# Mutating a nanobody against nucleoside-diphosphate kinase

The nanobody covers two helical stretches and the adjoining loops of a nucleoside-diphosphate kinase from Actinomycetes, a surface that mixes hydrophobic, polar and charged side chains.

Target sequence: MDNTLILMKPDVYERGLQAEILEAIRQLPLTLEEHFQVRFTPEGIFELWPRIYGWRWTNSLMEDFPHHPLDAYVLTGDGAVPTVIEFKDALREQRSQVNSYRNMLHSPDDQAAFDREYRYLDSIRVA

Starting nanobody: QVQLVETGGGSVQAGDSLTLSCAASERISNLIFMGWYRQVPGKEREPVAALIAGPTTKNYADSVEGRFTISRDNAKNTMYLRMSSLKPEDTAVYYCAALITESEDRFTFYWGQGTQVTVSS

A model of the two together, with the target as the first chain:
């Protein structure tokens, strides 16, 4: 039984995709355990991406992520981490380039990343 | 405009095997995932198995893990659910569904009409 999470990135809101993506999340063969909102500070993005390459992307993240609360979802199930990784990759219209800012969703790469990222996101809840 | 049609349902005894088919009316482009779902009267529809596009990652609900196998034949536009070691609690109407990117700003589920599976003791 694995835990993972999905964080909606600002481009989901710019495109009005929140409800459609949530419906898709609900249809995965995983259990949706938790939903909450978070508010980033500009520096908070480094808790998810400690080593950001492509310095132009860093400024965009630091500007856009704090702009409004973002939705986080916690999911459980066998193979939850790889399932969500494949799901987010499939949602993207084309192969995600190096532009992580405009690729809709974030999810942890493994259980250790989940533990660390969940602890941080939980500490910045606003709803 | 994609239509999904389930076939292969029926009545069997506990311990039997059954294979469901989900035929799509045309090749599905921009597929995000396909899956099987089931619904017992009076309960919400629940996911059973899913097949994510790209590398073919397969995922199963805990209650069917090790007993059910999902697969897809792209040449025939058909997805399968092989169900083995069937139990009375597997009795349900089974639906297939596909999540498709319709446009940059729209994702749509297409659902089949369902096929009944009944497992007797």
């Amino acid at each position: 039984m694995d835990n993972t999470l999905i964080l909606m990135k600002p481009d989901v809101y710019e495109r009005g995709l929140q409800a459609e993506i949530l419906e898709a999340i609900r249809q995965l063969p995983l259990t949706l355990e938790e939903h909450f909102q978070v508010r980033f500070t500009p520096e908070g993005i480094f808790e998810l991406w400690p080593r950001i390459y492509g310095w132009r992307w860093t400024n965009s993240l630091m500007e856009d992520f704090p702009h409004h609360p973002l939705d986080a979802y916690v999911l459980t199930g066998d193979g939850a981490v790889p399932t969500v990784i494949e799901f987010k990759d499939a949602l993207r219209e084309q192969r995600s380039q190096v532009n992580s800012y405009r690729n809709m969703l974030h999810s942890p790469d493994d259980q250790a990343a989940f533990d660390r990222e969940y602890r941080y996101l939980d500490s910045i809840r606003v709803a | 405009q994609v239509q999904l049609v389930e076939t292969g349902g029926g009545s069997v005894q506990a311990g039997d095997s059954l294979t469901l088919s989900c035929a799509a009316s045309e090749r599905i482009s921009n597929l995000i995932f396909m899956g099987w779902y089931r619904q017992v009267p009076g309960k919400e529809r629940e996911p059973v198995a899913a097949l994510i596009a790209g590398p073919t990652t397969k995922n199963y609900a805990d209650s069917v893990e090790g007993r059910f196998t999902i697969s897809r034949d792209n040449a025939k536009n058909t997805m399968y659910l092989r169900m083995s070691s069937l139990k009375p609690e597997d009795t349900a109407v089974y639906y297939c569904a596909a999540l498709i990117t319709e446009s940059e700003d729209r994702f749509t589920f297409y659902w089949g009409q369902g096929t009944q599976v009944t497992v007797s003791s």

Numbering runs sequentially along each chain, and all mutations are in the binder. Every structure and outcome here is computed, with no experimental confirmation. Each trial modifies the current lead, initially the starting nanobody.

## Trial 1: F to Y at position 33, E to R at 104, R to L at 106

Were the binder to take on these mutations, predicted binding would weaken. In the current lead, F33 rests against target Q27, L28 and F87, E104's backbone hydrogen-bonds to target R15, and R106 grazes target E20. The variant cannot be placed reliably, leaving the cause open.

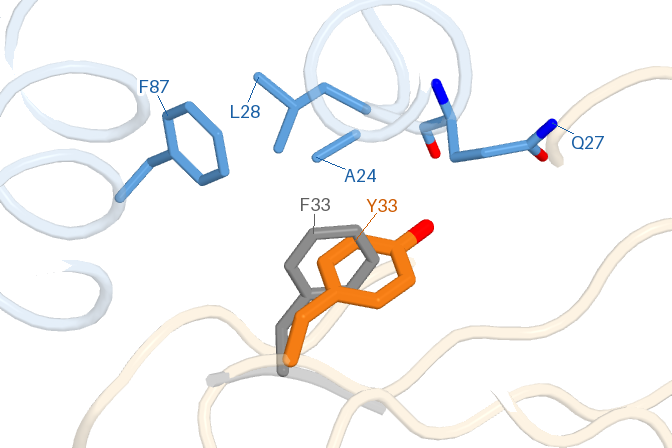
F to Y at position 33, overlaid on the earlier pose near target Q27 and F87, with the old side chain gray, the new orange and target residues blue. The close-ups each come from a single predicted structure, whose polar contacts are dashed; the text follows the consensus of the predictions, so the two can differ.

## Trial 2: N to I at position 59, F to L at 107

This variant is predicted to bind far better and becomes the current lead. In CDR2, I59 gives up a hydrogen bond to target T83 but extends its packing from P29 and T83 to L30 and G79. In CDR3, L107 trades packing against target L17 for E20, keeping its L91 contact and backbone hydrogen bond to E20. Branched hydrophobic side chains may fit these spots better, though neither mutation is tested alone.

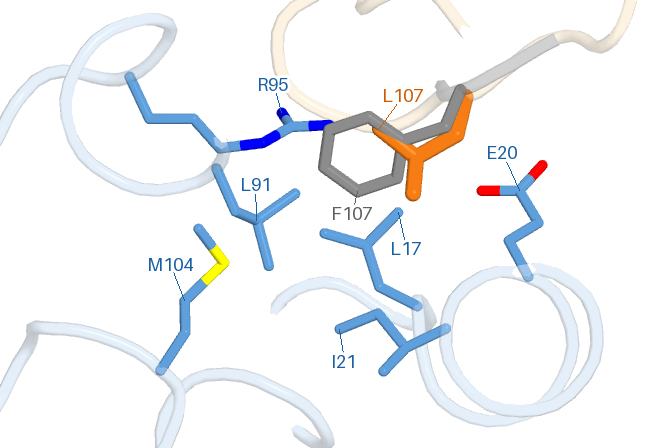
F to L at position 107, near target L17, E20 and L91.

## Trial 3: F to P at position 33, L to F at 99

Against the current lead, the computed outcome is strongly negative, with no dependable pose. Both original residues touch target A24. Proline may distort CDR1, while phenylalanine could crowd that shared spot.

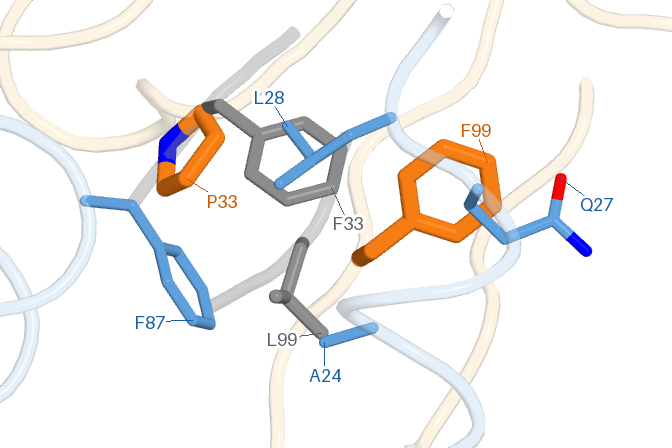
F to P at position 33 and L to F at 99, overlaid on the earlier pose near target A24.

## Trial 4: I to L at position 32, S to D at 103

Computationally, this pair binds far less favorably, and its placement is uncertain. Leucine's different branching may disturb I32's fit against target F87. S103 hydrogen-bonds to target R95 through its backbone, so that contact need not favor an acidic side chain.

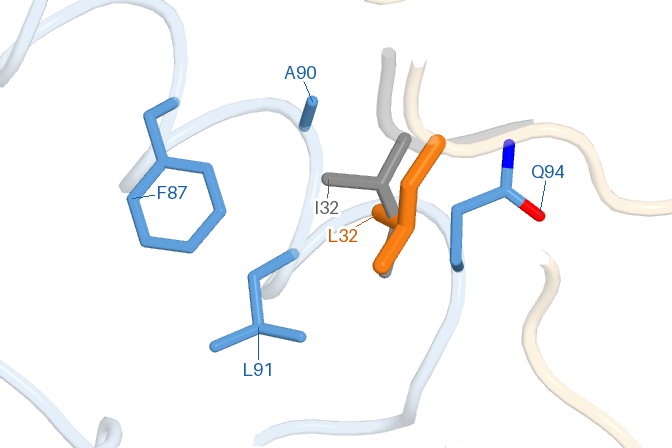
I to L at position 32, near target F87 and L91.

## Trial 5: I to D at position 32, L to I at 99, D to T at 105

With these mutations, the binder is expected to bind much less tightly. Beforehand, I32 meets target F87, L99 meets target A24, and D105 is peripheral. No reliable pose emerges, but burying aspartate against an aromatic ring is plausibly costly.

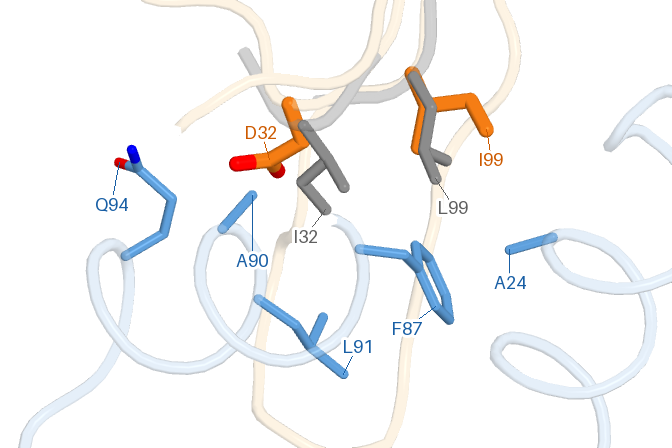
I to D at position 32 and L to I at 99, overlaid on the earlier pose near target F87 and A24.

## Trial 6: I to Q at position 52, I to W at 59, L to Y at 107

Following these mutations, predicted binding falls sharply and the pose is unresolved. Glutamine adds polarity where I52 lies against target T83 and E86, and the larger rings at 59 and 107 may not fit.

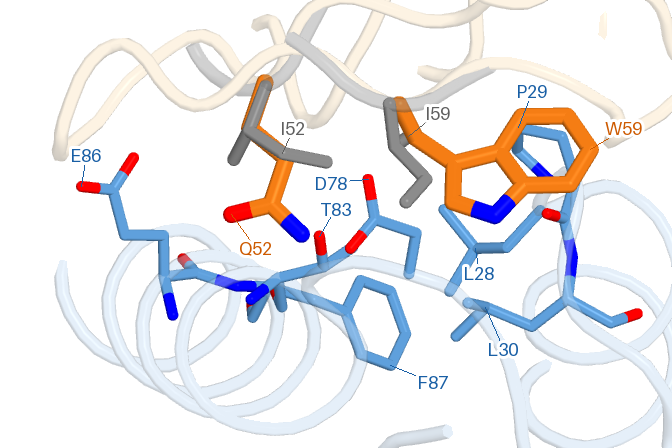
I to W at position 59 and I to Q at 52, overlaid on the earlier pose near target P29 and E86.

## Trial 7: F to Y at position 33, I to N at 59, T to P at 101

Were the binder to adopt these, a large loss of binding would be expected. Without a trustworthy pose, explanations are tentative: asparagine may surrender I59's added loop contacts, and proline may bend CDR3 where T101 meets target Q94.

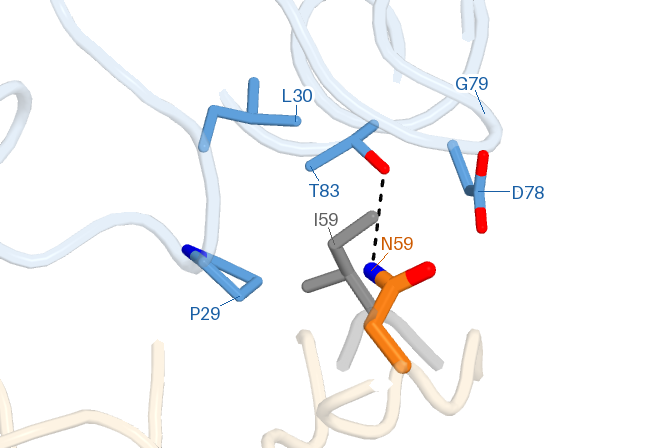
I to N at position 59, near target P29, L30 and T83.

## Trial 8: T to M at position 101, D to G at 105, R to H at 106

Here the prediction is better binding, making this the current lead. T101 packs only against target Q94, whereas the longer, flexible M101 also reaches L91 and R95. H106 turns a glancing contact with target E20 into packing and a hydrogen bond, while G105 stays peripheral. Binder I32 and L107 also gain contacts, and the credit cannot be divided.

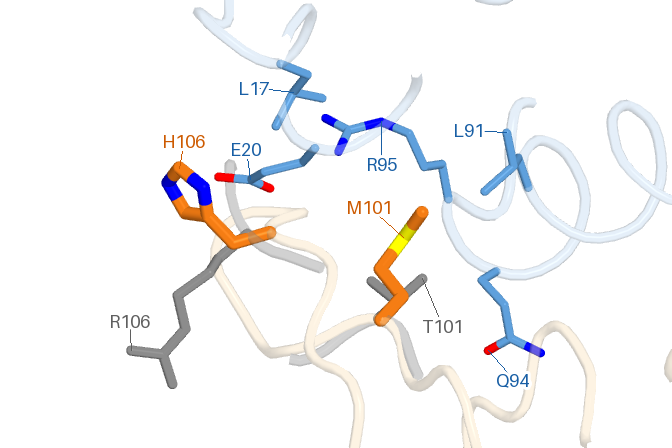
T to M at position 101 and R to H at 106, near target E20, L91 and R95.

## Trial 9: F to L at position 33, T to L at 56, M to S at 101

The computed effect on binding is strongly negative. Where F33 spans target A24, Q27, L28 and F87, leucine only brushes L28. S101 retains only target Q94, position 56 still makes no lasting contact, and I59 loses some loop packing. The shorter side chains probably leave the interface underfilled.

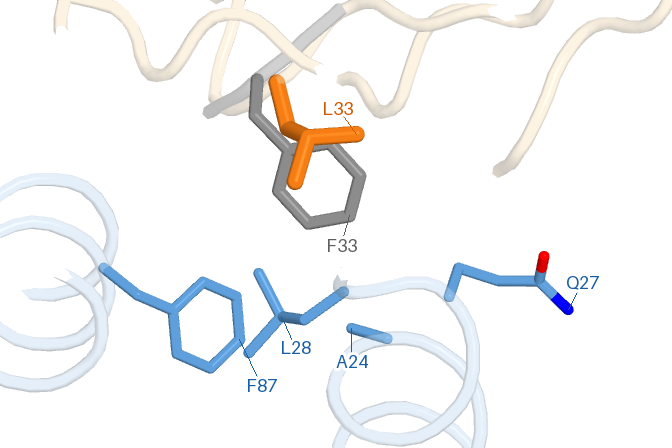
F to L at position 33, near target L28 and F87.

## Trial 10: I to L at position 52, T to R at 57

Computationally, this variant binds comparably to the current lead, which stays. L52 shifts from target T83 to F87, and R57 replaces a hydrogen bond to target E86 with a salt bridge. Packing lost by binder F33 and I59 may offset any gain.

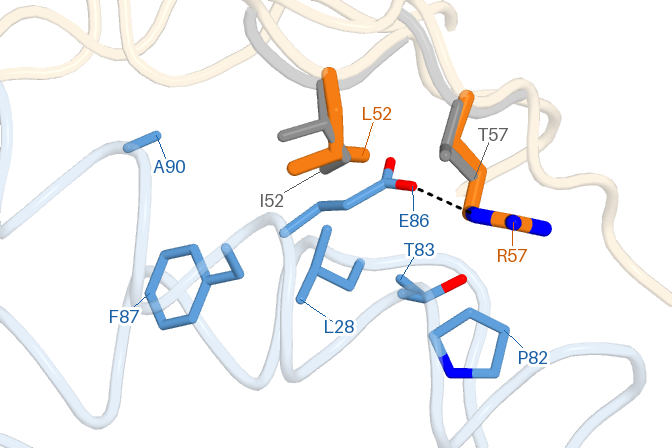
I to L at position 52 and T to R at 57, near target E86 and F87.

## Trial 11: N to S at position 30, I to M at 32, P to Y at 55

With this set, much weaker binding is expected, and no clear pose forms. Binder N30 touches target Q94, P55 touches target E86, and I32 nestles against target F87, A90, L91 and Q94. Methionine may fit that patch poorly, or losing proline may loosen CDR2.

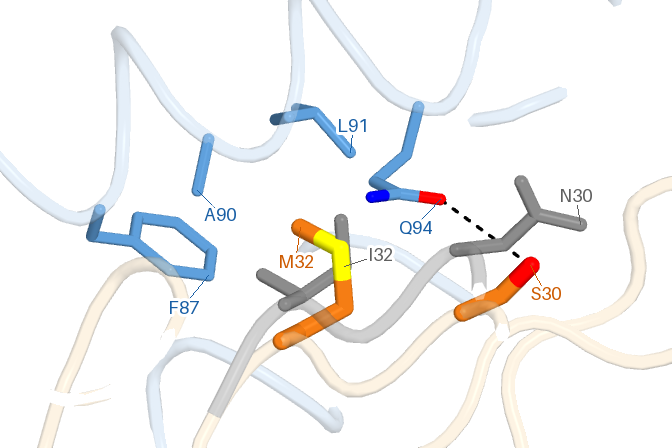
I to M at position 32 and N to S at 30, near target F87 and Q94.

## Trial 12: N to T at position 30, I to H at 59, L to N at 107

After these mutations, modelled binding is greatly reduced and the placement unreliable. L107 sits against target I21 and L91, and I59 against target P29 and L30, hydrophobic surfaces that polar replacements probably suit less well.

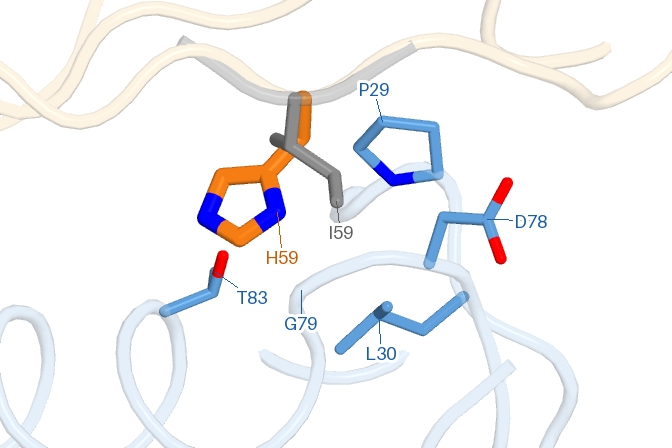
I to H at position 59, overlaid on the earlier pose near target P29 and L30.

## Trial 13: N to G at position 30, F to Y at 33, I to L at 52

Taking on these mutations improves predicted binding, and the variant becomes the current lead. Y33 keeps the ring contacts with target Q27, L28 and F87 and adds a hydrogen bond to A24's backbone. L52 again reaches target F87, while G30 only skims target Q94. Tyrosine also appears in losing trials 1 and 7, so its effect may depend on context or be masked by accompanying mutations.

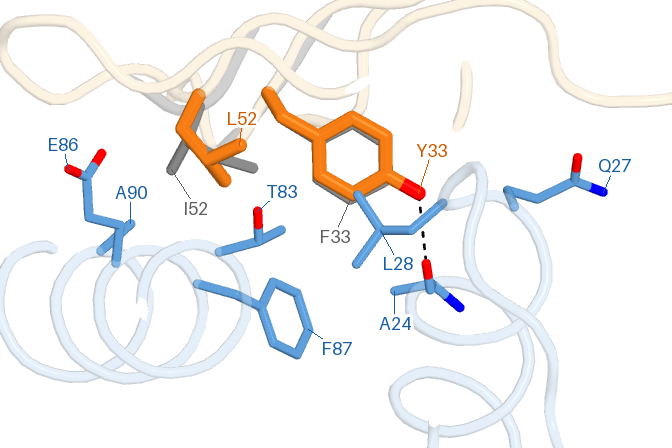
F to Y at position 33 and I to L at 52, near target A24 and F87.

## Trial 14: T to I at position 57, L to S at 107

This pair is predicted to bind far worse, with no settled pose. Isoleucine lacks T57's hydroxyl for bonding to target E86, and serine is probably too small and polar to cover target I21 and L91.

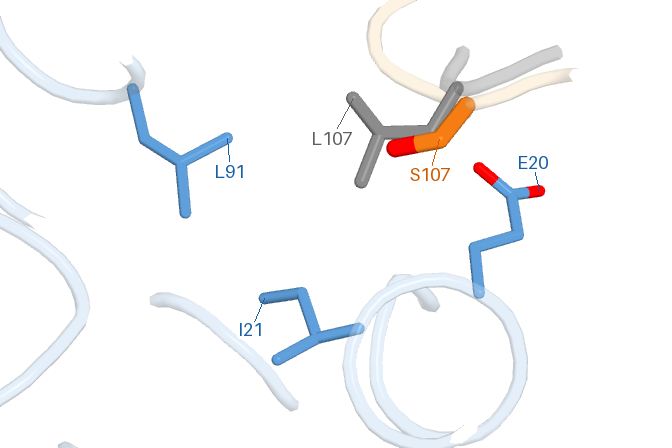
L to S at position 107, overlaid on the earlier pose near target I21 and L91.

## Trial 15: G to S at position 30, L to V at 31, Y to W at 33

Relative to the current lead, computed binding drops steeply and the pose is uncertain. G30 and L31 hardly reach target Q94, so suspicion falls on tryptophan's bulk in Y33's niche, or on an altered CDR1 shape.

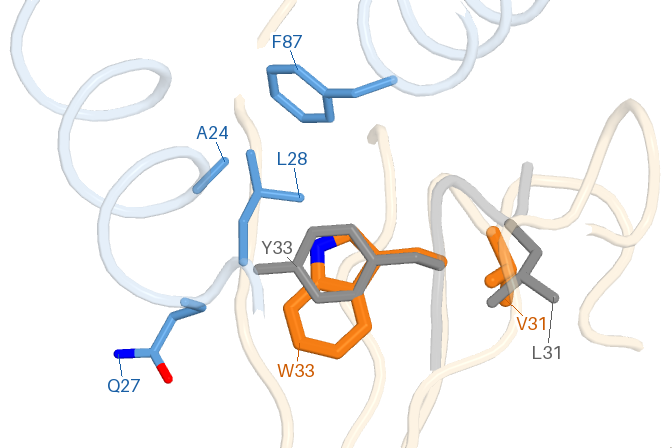
Y to W at position 33 and L to V at 31, with target A24 and F87.

## Trial 16: L to N at position 31, Y to Q at 33, L to V at 107

Computationally, this variant binds far less well and cannot be positioned with confidence. Glutamine removes the ring lying against target L28 and F87, and valine may fall short of target I21 and L91.

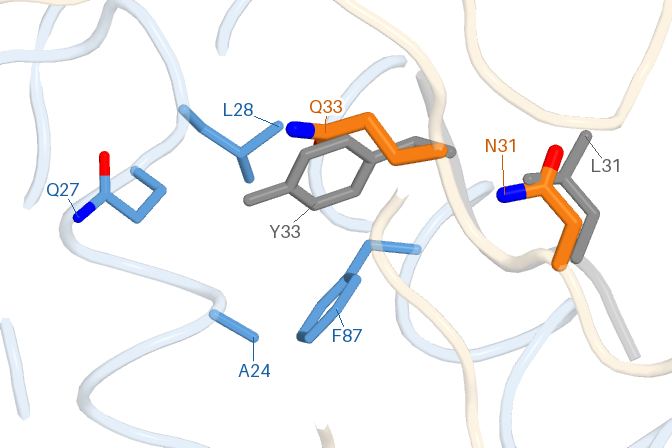
Y to Q at position 33 and L to N at 31, overlaid on the earlier pose with target L28 and F87.

## Trial 17: Y to F at position 33, M to P at 101, S to T at 103

With these mutations, the binder is expected to hold much less tightly, and no firm pose emerges. F33 serves earlier leads and S103 has no stable contact. Proline is therefore the likeliest culprit, constraining CDR3 where M101 meets target Q94 and R95.

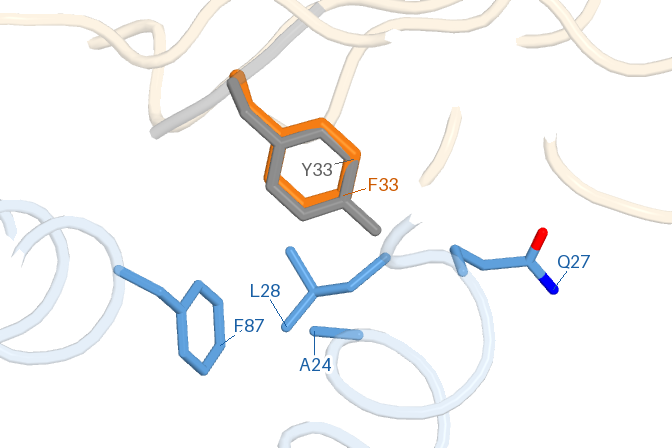
Y to F at position 33, near target A24 and F87.

## What this target wants from a binder

The best design comes from trial 13, carries the mutations of trials 2 and 8 as well, and is predicted to bind far better than the start.

Final sequence: QVQLVETGGGSVQAGDSLTLSCAASERISGLIYMGWYRQVPGKEREPVAALLAGPTTKIYADSVEGRFTISRDNAKNTMYLRMSSLKPEDTAVYYCAALIMESEGHLTFYWGQGTQVTVSS

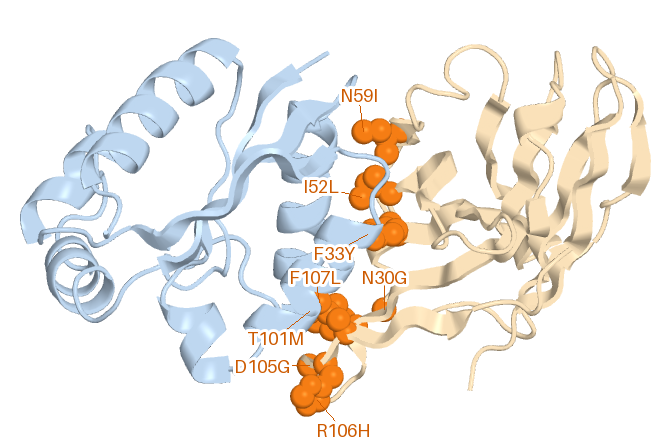
The final complex, target pale blue and binder pale orange, with mutated side chains as orange spheres.

The predictions favor closely fitted hydrophobic side chains: I32 and L52 around target F87, I59 on the target's P29 loop, L107 against target I21 and L91, and a long M101 along target Q94 and R95. Position 33 prefers tyrosine or phenylalanine. Hydrogen-bond donors suit the acidic spots, with T57 at target E86 and H106 at target E20. Binder Y37, P47, F109 and W111 surround target Q27 but are never varied.

The predictions disfavor proline at 33 or 101, polar or bulky residues at 59 and 107, and every replacement tried for I32 or L99. Because the mutations always come in groups, each of these preferences remains an inference.